Our target is the DUF5082 family protein from Enterococcus faecalis, or possibly one domain of it: MDQKIRELEKAIRELSREILSIHQLKSTVSSQLKSISGSNFKGTRRNKYNEKVRKVDSDLSKYATKNQENLQTFQRKLSNLQEEAQREAMTISSLNSQISALLSIAMSLDS

Our starting binder is a nanobody, numbered sequentially along its chain: DVQLVESGGGLVQPGGSLRLSCAASESIARVLVMAWYRQGPGEQRELVAVIVGEDEPLYADSVKGRFTISRDNAKNMVYLLMSNLRPEDTAVYYCNRDFAPPWGQGTQVTVSS

Every complex you will meet here is a computer model, and every binding outcome is a prediction from those models, not a measurement.

We begin by swapping the binder's Leu32 to Trp, and predicted binding is impaired. Leu32 sits in CDR1, against the target's Glu9 and Ile12. With Trp there, the model cannot place the binder reliably, perhaps because the double ring is too bulky. The starting design remains our baseline.

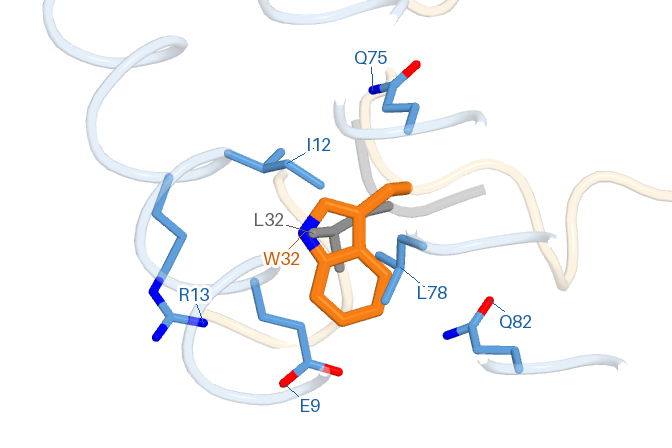
Leu32 to Trp near the target's Glu9, Ile12 and Leu78, with the old side chain gray, the new one orange and target residues blue. The close-ups each come from a single predicted structure, whose polar contacts are dashed; only those that persist from model to model count as bonds in the text.

The next candidate combines Val33 to Tyr, Leu58 to Trp, Asp98 to Leu and Phe99 to Thr. It is predicted to engage the target far less tightly than the baseline, and no dependable complex emerges. In CDR3, Phe99 normally lies against the target's Ser16, Ile19, Gln68 and Leu71, a surface that little Thr could hardly cover. That makes it a suspect, though any of the swaps could contribute.

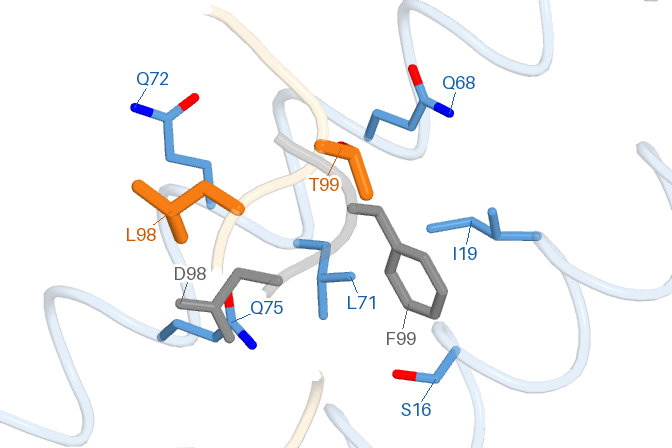
Phe99 to Thr and Asp98 to Leu, with the target's Ser16, Ile19, Gln68, Leu71 and Gln75.

Now take Leu32 to Asn, Val50 to Ala, Asp55 to Arg and Asp98 to Glu. The computed outcome, against the baseline, is a large loss, and the binder's position is uncertain. Asp55, in CDR2, forms a salt bridge with the target's Arg13, so Arg there could turn attraction into repulsion. Asn32 also offers less nonpolar surface to the target's Ile12. We cannot separate these effects.

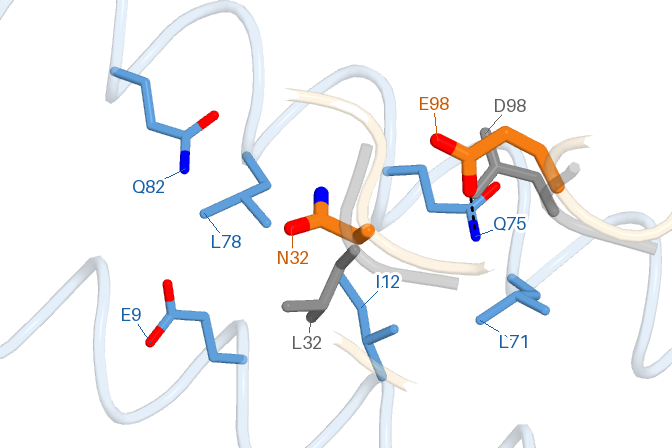
Leu32 to Asn and Asp98 to Glu, with the target's Glu9, Ile12, Leu71 and Gln75.

Then comes Asp98 to Asn alone, which our screen predicts will strengthen binding. Asp98 rests on the target's Leu71 and Gln75, while Asn keeps only the Leu71 contact. But look at CDR1: the binder's Arg30 and Leu32 gain backbone hydrogen bonds with the target's Gln75, and Val33 settles against its Leu71. Removing a charge beside that leucine, with little change in shape, plausibly lets the loops sit closer. This is our new baseline.

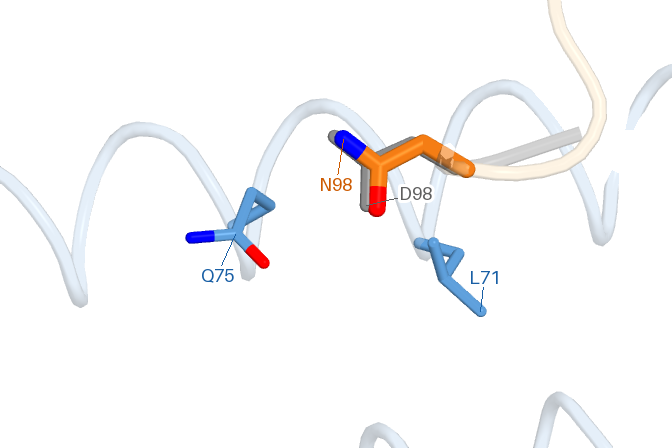
Asp98 to Asn beside the target's Leu71 and Gln75.

On that baseline we try Leu32 to Gln, Leu58 to Gln, Asn98 to Trp and Ala100 to Gln. Binding-wise, this variant is predicted to be severely impaired, and it yields no trustworthy arrangement. The leucines that touch the target's Ile12 and Arg17 become polar, while CDR3 must fit larger side chains beside the target's Leu71 and Gln72. Either could be the trouble.

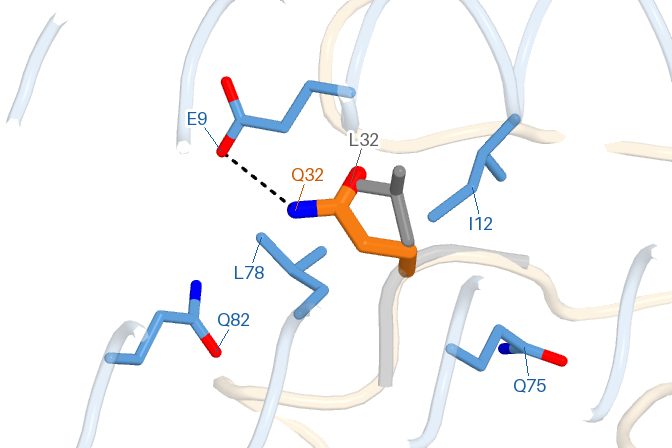
Leu32 to Gln among the target's Glu9, Ile12, Gln75 and Leu78.

Next we have Leu32 to Phe, Val33 to Leu, Asp55 to Gln and Leu58 to Tyr. The binder bearing these is expected to hold the target much less tightly, and the model cannot settle on a placement. Three contact residues grow, including Val33 against the target's Leu71, and Asp55 gives up the charge that pairs with the target's Arg13. Crowding and lost attraction are both possible.

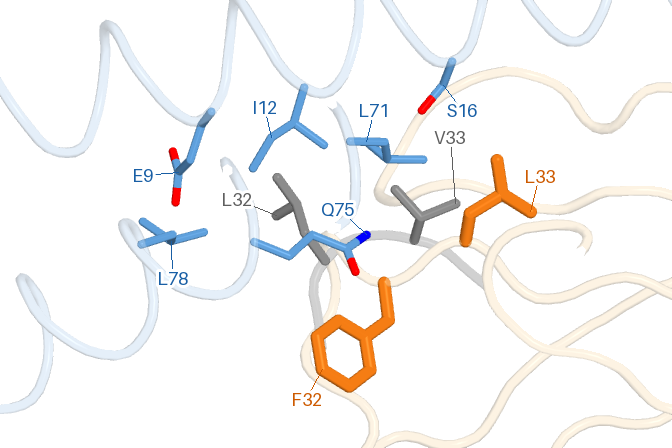
Leu32 to Phe and Val33 to Leu, with the target's Ile12, Ser16, Leu71 and Leu78.

What about Val52 to Trp? The predicted outcome is a large loss. Val52, in CDR2, lies against the target's Arg13, and with Trp we get no reliable complex. Tryptophan often stacks well on arginine, but it needs room, and I infer that this spot has little to spare.

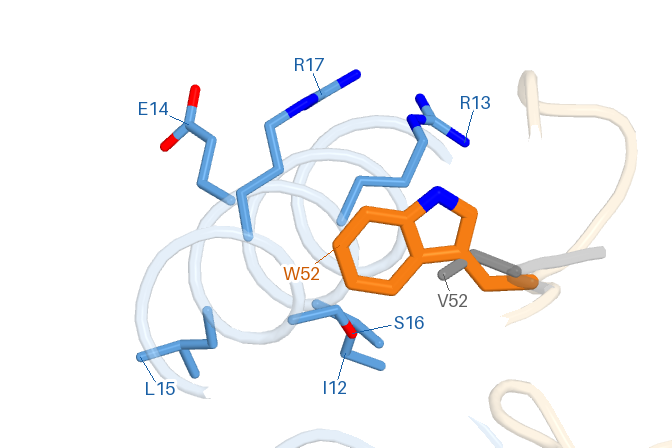
Val52 to Trp, laid onto the earlier design's pose, near the target's Arg13, Ser16 and Arg17.

The following candidate pairs Leu32 to Phe with Pro101 to Lys, and our screen predicts stronger binding. Phe32 keeps leucine's contacts with the target's Glu9, Ile12 and Gln75 and also reaches its nonpolar Leu78. Meanwhile the binder's Asn98 gains a backbone hydrogen bond with the target's Gln72 and packs against its Gln75, and Leu58 meets the target's Ser16. Position 101 makes no lasting contact either way, but removing a proline could reshape CDR3, so we cannot credit Phe alone. Both swaps join the baseline.

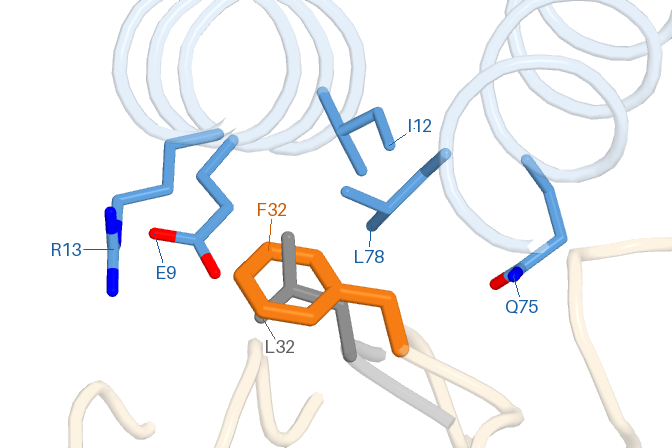
Leu32 to Phe among the target's Glu9, Ile12, Gln75 and Leu78.

Now we swap Arg30 to Gly, and modelled binding is impaired. Arg30 hydrogen-bonds to the target's Gln86 and, through a backbone bond, to its Gln75, whereas Gly has no stable contact. The binder's Val31 picks up the target's Glu9 and Gln75, but Phe32 loses its hold on both of those and on Ile12. CDR1 seems to have shifted, so the cost may reach beyond the missing side chain. Arg stays.

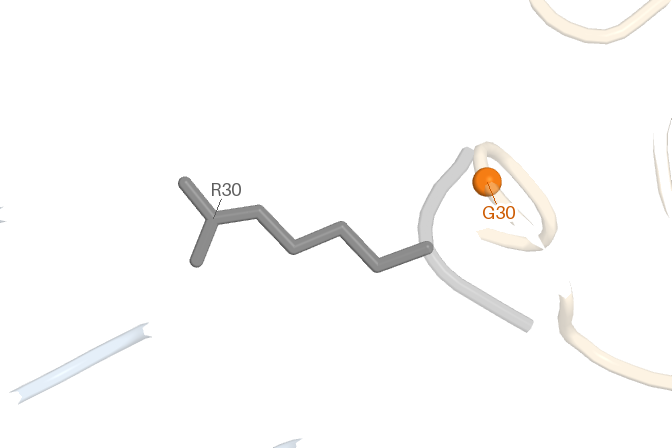
Arg30 to Gly, with the old binder laid onto the new pose and no target residue close enough to draw.

Consider Ala29 to Ser, Phe32 to Met, Pro57 to Lys and Ala100 to Ser. This binder is predicted to engage the target more tightly than the baseline. Met32 retains the contacts of Phe and adds the target's Arg13, which a flexible, nonpolar chain may be well suited to reach. The binder's Val52 also gains a backbone hydrogen bond with Arg13. Ser100 touches the target's Gln72 just as Ala did, and positions 29 and 57 stay clear of any steady contact. We cannot apportion the gain, and all four swaps carry forward.

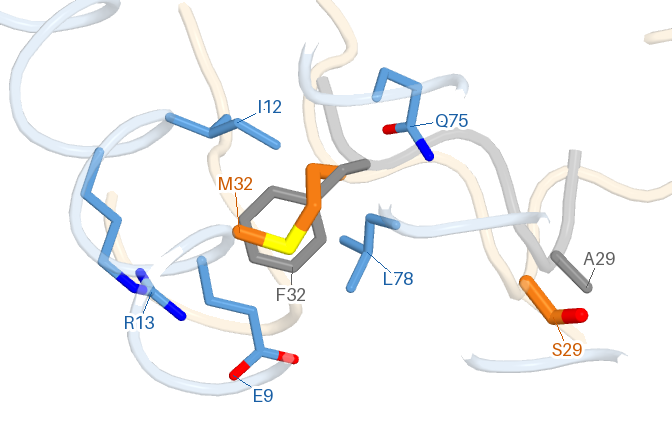
Phe32 to Met and Ala29 to Ser, with the target's Glu9, Ile12, Arg13, Gln75 and Leu78.

Next come Val33 to Gln and Gly53 to Tyr, and the computed result is a large loss. Gln33 trades valine's packing on the target's Leu71 for hydrogen bonds to its Ser16 and Gln75. Tyr53 covers the target's Glu9, Ile12 and Arg13, where Gly only grazes Arg13. Yet the binder's Arg30 lets go of the target's Gln75, Gln82 and Gln86. The larger side chains may be pushing CDR1 out of place. Notice that new contacts need not mean a better design.

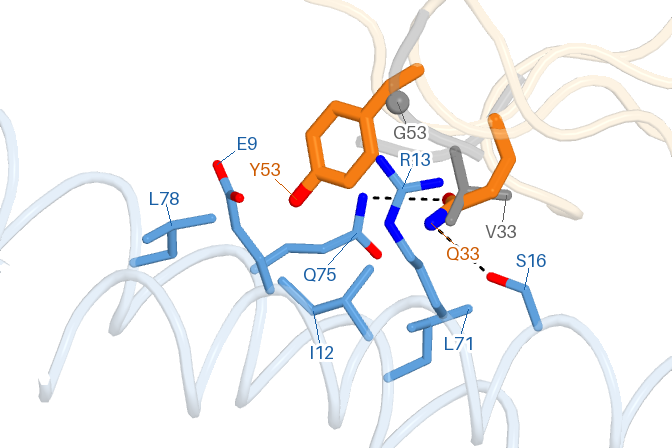
Val33 to Gln and Gly53 to Tyr, with the target's Ile12, Arg13, Ser16, Leu71 and Gln75.

We turn to Leu58 to Ile with Asn98 to Leu. Our screen predicts much weaker binding and finds no convincing placement. Leu58 rests on the target's Ser16 and Arg17, and Ile, which branches nearer the backbone, may fit differently. Leu98 puts a purely nonpolar side chain beside the target's polar Gln72 and Gln75. These swaps look modest, and we cannot tell which matters.

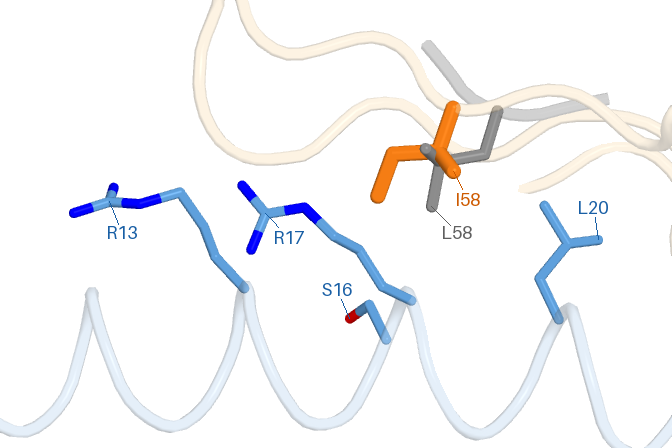
Leu58 to Ile near the target's Ser16, Arg17 and Leu20.

Here is Arg30 to Gly again, now on the baseline containing Met32. Binding-wise, the prediction is essentially unchanged. Gly gives up packing on the target's Gln82, a salt bridge with its Glu83 and a hydrogen bond to its Gln86, but this time the backbone bond with Gln75 survives. Taken together, the two tests suggest that the seating of the loop matters more than the arginine side chain. With nothing gained, we keep Arg.

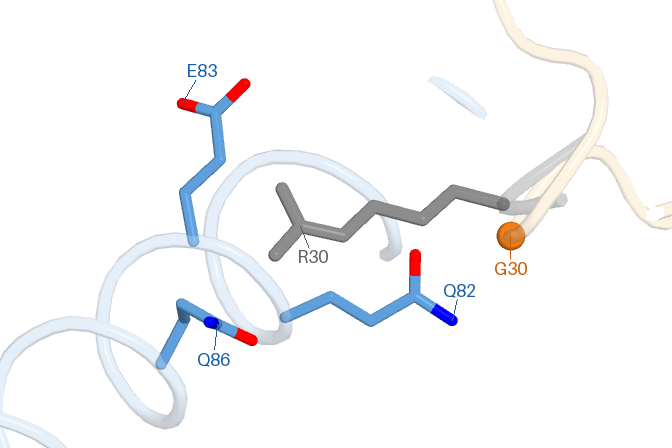
Arg30 to Gly near the target's Gln82, Glu83 and Gln86.

Another candidate carries Tyr59 to Gly and Ser100 to His, and it is expected to bind less tightly than the baseline. Position 59 only brushes the target's Leu20 in either form, and His100 still touches its Gln72. However, the binder's Asn98 and Phe99 lose their backbone hydrogen bonds with Gln72, with Phe99 bonding to the target's Gln68 instead, and Leu58 leaves its Ser16. His may nudge CDR3, or Gly may loosen the strand beside Leu58.

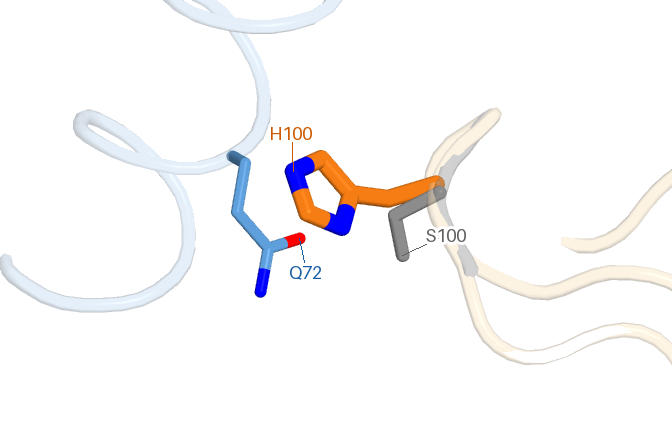
Ser100 to His beside the target's Gln72.

Now take Val31 to Ile, Met32 to Phe, Glu54 to Asp and Lys57 to Pro. Relative to the baseline, the predicted outcome is a large loss. Ile31 takes up contacts with the target's Glu9 and Gln75, while Phe32 touches only Gln75, abandoning Glu9, Ile12, Arg13 and Leu78. Positions 54 and 57 make no steady contact, yet the target's Arg13 loses its hydrogen bond with the binder's Val52 and its salt bridge with Glu56. Phe32 has fitted well before, so I suspect this combination displaces the loops.

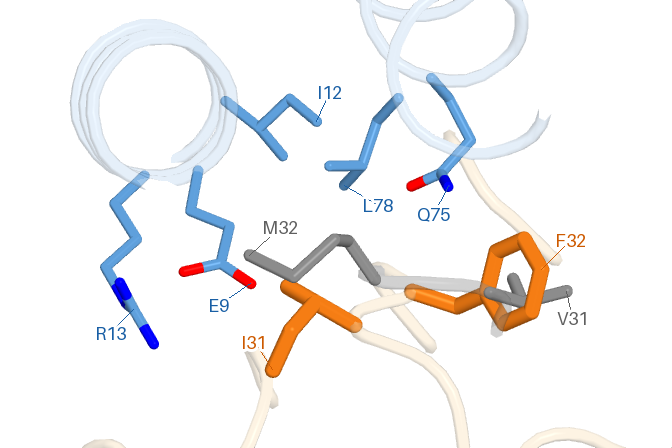
Met32 to Phe and Val31 to Ile, with the target's Glu9, Ile12, Arg13, Gln75 and Leu78.

With Met32 to Leu on its own, our screen predicts about the same binding. Leu keeps the packing on the target's Glu9 and Ile12 and the backbone bond with its Gln75, but no longer reaches Arg13 or Leu78. Those extra contacts apparently add little, a caution against crediting position 32 for the earlier gains. Met stays in the baseline.

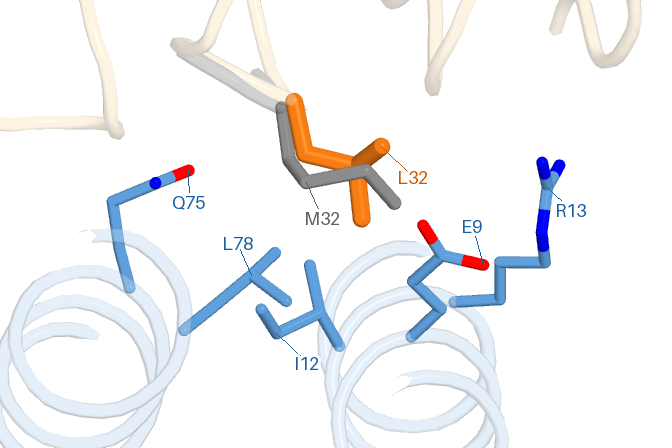
Met32 to Leu among the target's Glu9, Ile12, Arg13, Gln75 and Leu78.

Then we try Val33 to Thr, Glu56 to Arg, Tyr59 to Arg and Phe99 to Val. Predicted binding is severely impaired, and the complex cannot be modelled with confidence. Glu56 forms salt bridges with the target's Arg13 and Arg17, so reversing its charge should be unfavorable. Val99 and Thr33 also offer less nonpolar surface to the target's Leu71. None of these explanations is tested alone.

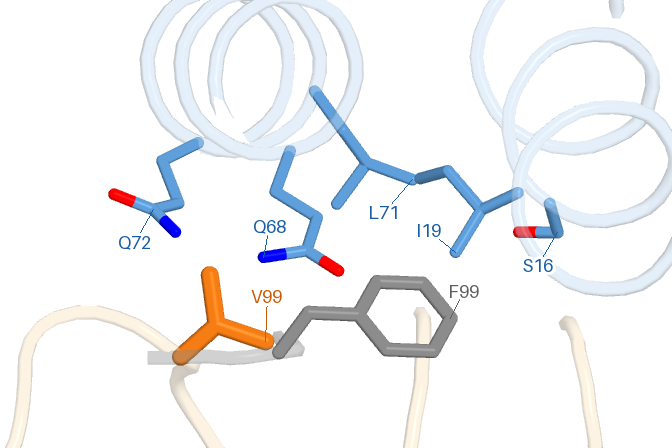
Phe99 to Val, laid onto the earlier design's pose, with the target's Ser16, Ile19, Gln68 and Leu71.

We move to Leu58 to Tyr, and this binder is predicted to engage the target less tightly than the baseline. Tyr hydrogen-bonds to the target's Arg17 and packs against Arg17 and Leu20. But it loses leucine's contact with the target's Ser16, and the binder's Phe99 loses Ser16 too. The longer ring may hold the binder slightly off this helix, so we keep Leu.

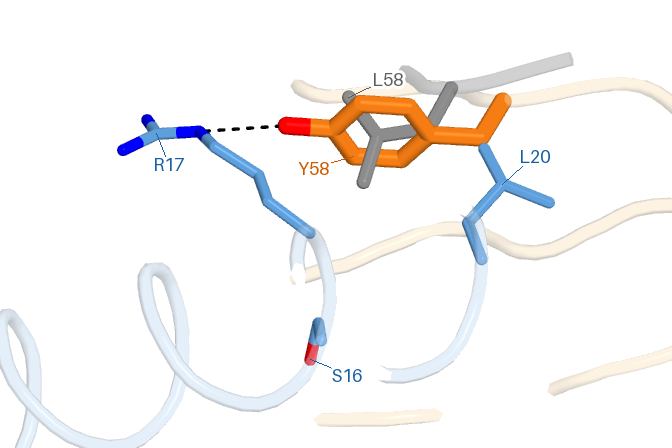
Leu58 to Tyr beside the target's Ser16, Arg17 and Leu20.

The best design overall is therefore our standing baseline, which has a confidently modelled interface and is predicted to bind far better than the start. It carries Ala29 to Ser, Leu32 to Met, Pro57 to Lys, Asp98 to Asn, Ala100 to Ser and Pro101 to Lys.

Here is its sequence: DVQLVESGGGLVQPGGSLRLSCAASESISRVMVMAWYRQGPGEQRELVAVIVGEDEKLYADSVKGRFTISRDNAKNMVYLLMSNLRPEDTAVYYCNRNFSKPWGQGTQVTVSS

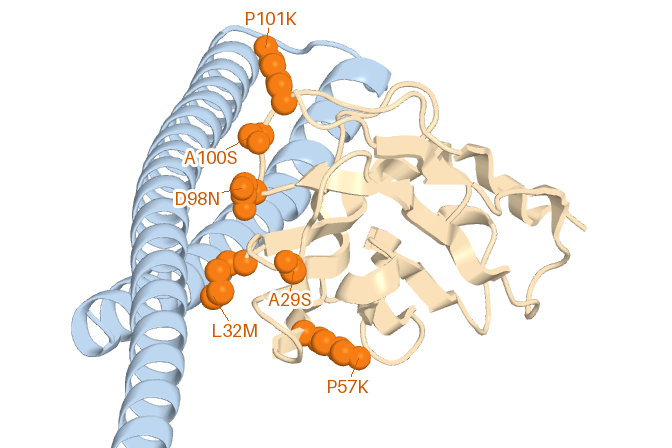
The whole final complex, with the target pale blue, the binder pale orange and side chains that differ from the start as orange spheres.

So what does this helical target want? The predictions favor neutral Asn over Asp at binder position 98, our one gain traced to a single swap, along with backbone hydrogen bonds from CDR1 to the target's Gln75 and from CDR3 to its Gln72. They favor a medium-sized nonpolar residue, Met or Leu, at 32 against the target's Ile12, compact Val at 52 against its Arg13, and Leu at 58 against its Ser16 and Arg17. The Arg30 side chain can be dispensable when CDR1 stays seated.

On less direct evidence, they favor keeping the binder's Phe99 over the target's Ile19 and Leu71, Val33 beside that leucine, a small residue at 100, and acidic CDR2 residues facing the target's Arg13 and Arg17. The framework's Glu43, Leu47 and Asp61 also make contact, though no candidate tests them.

The predictions disfavor Trp at 32 or 52 and Tyr at 58, and they suggest caution with charge reversals at 55 or 56. Above all, they favor preserving how the loops sit on the helices, since new contacts often come at the expense of existing ones.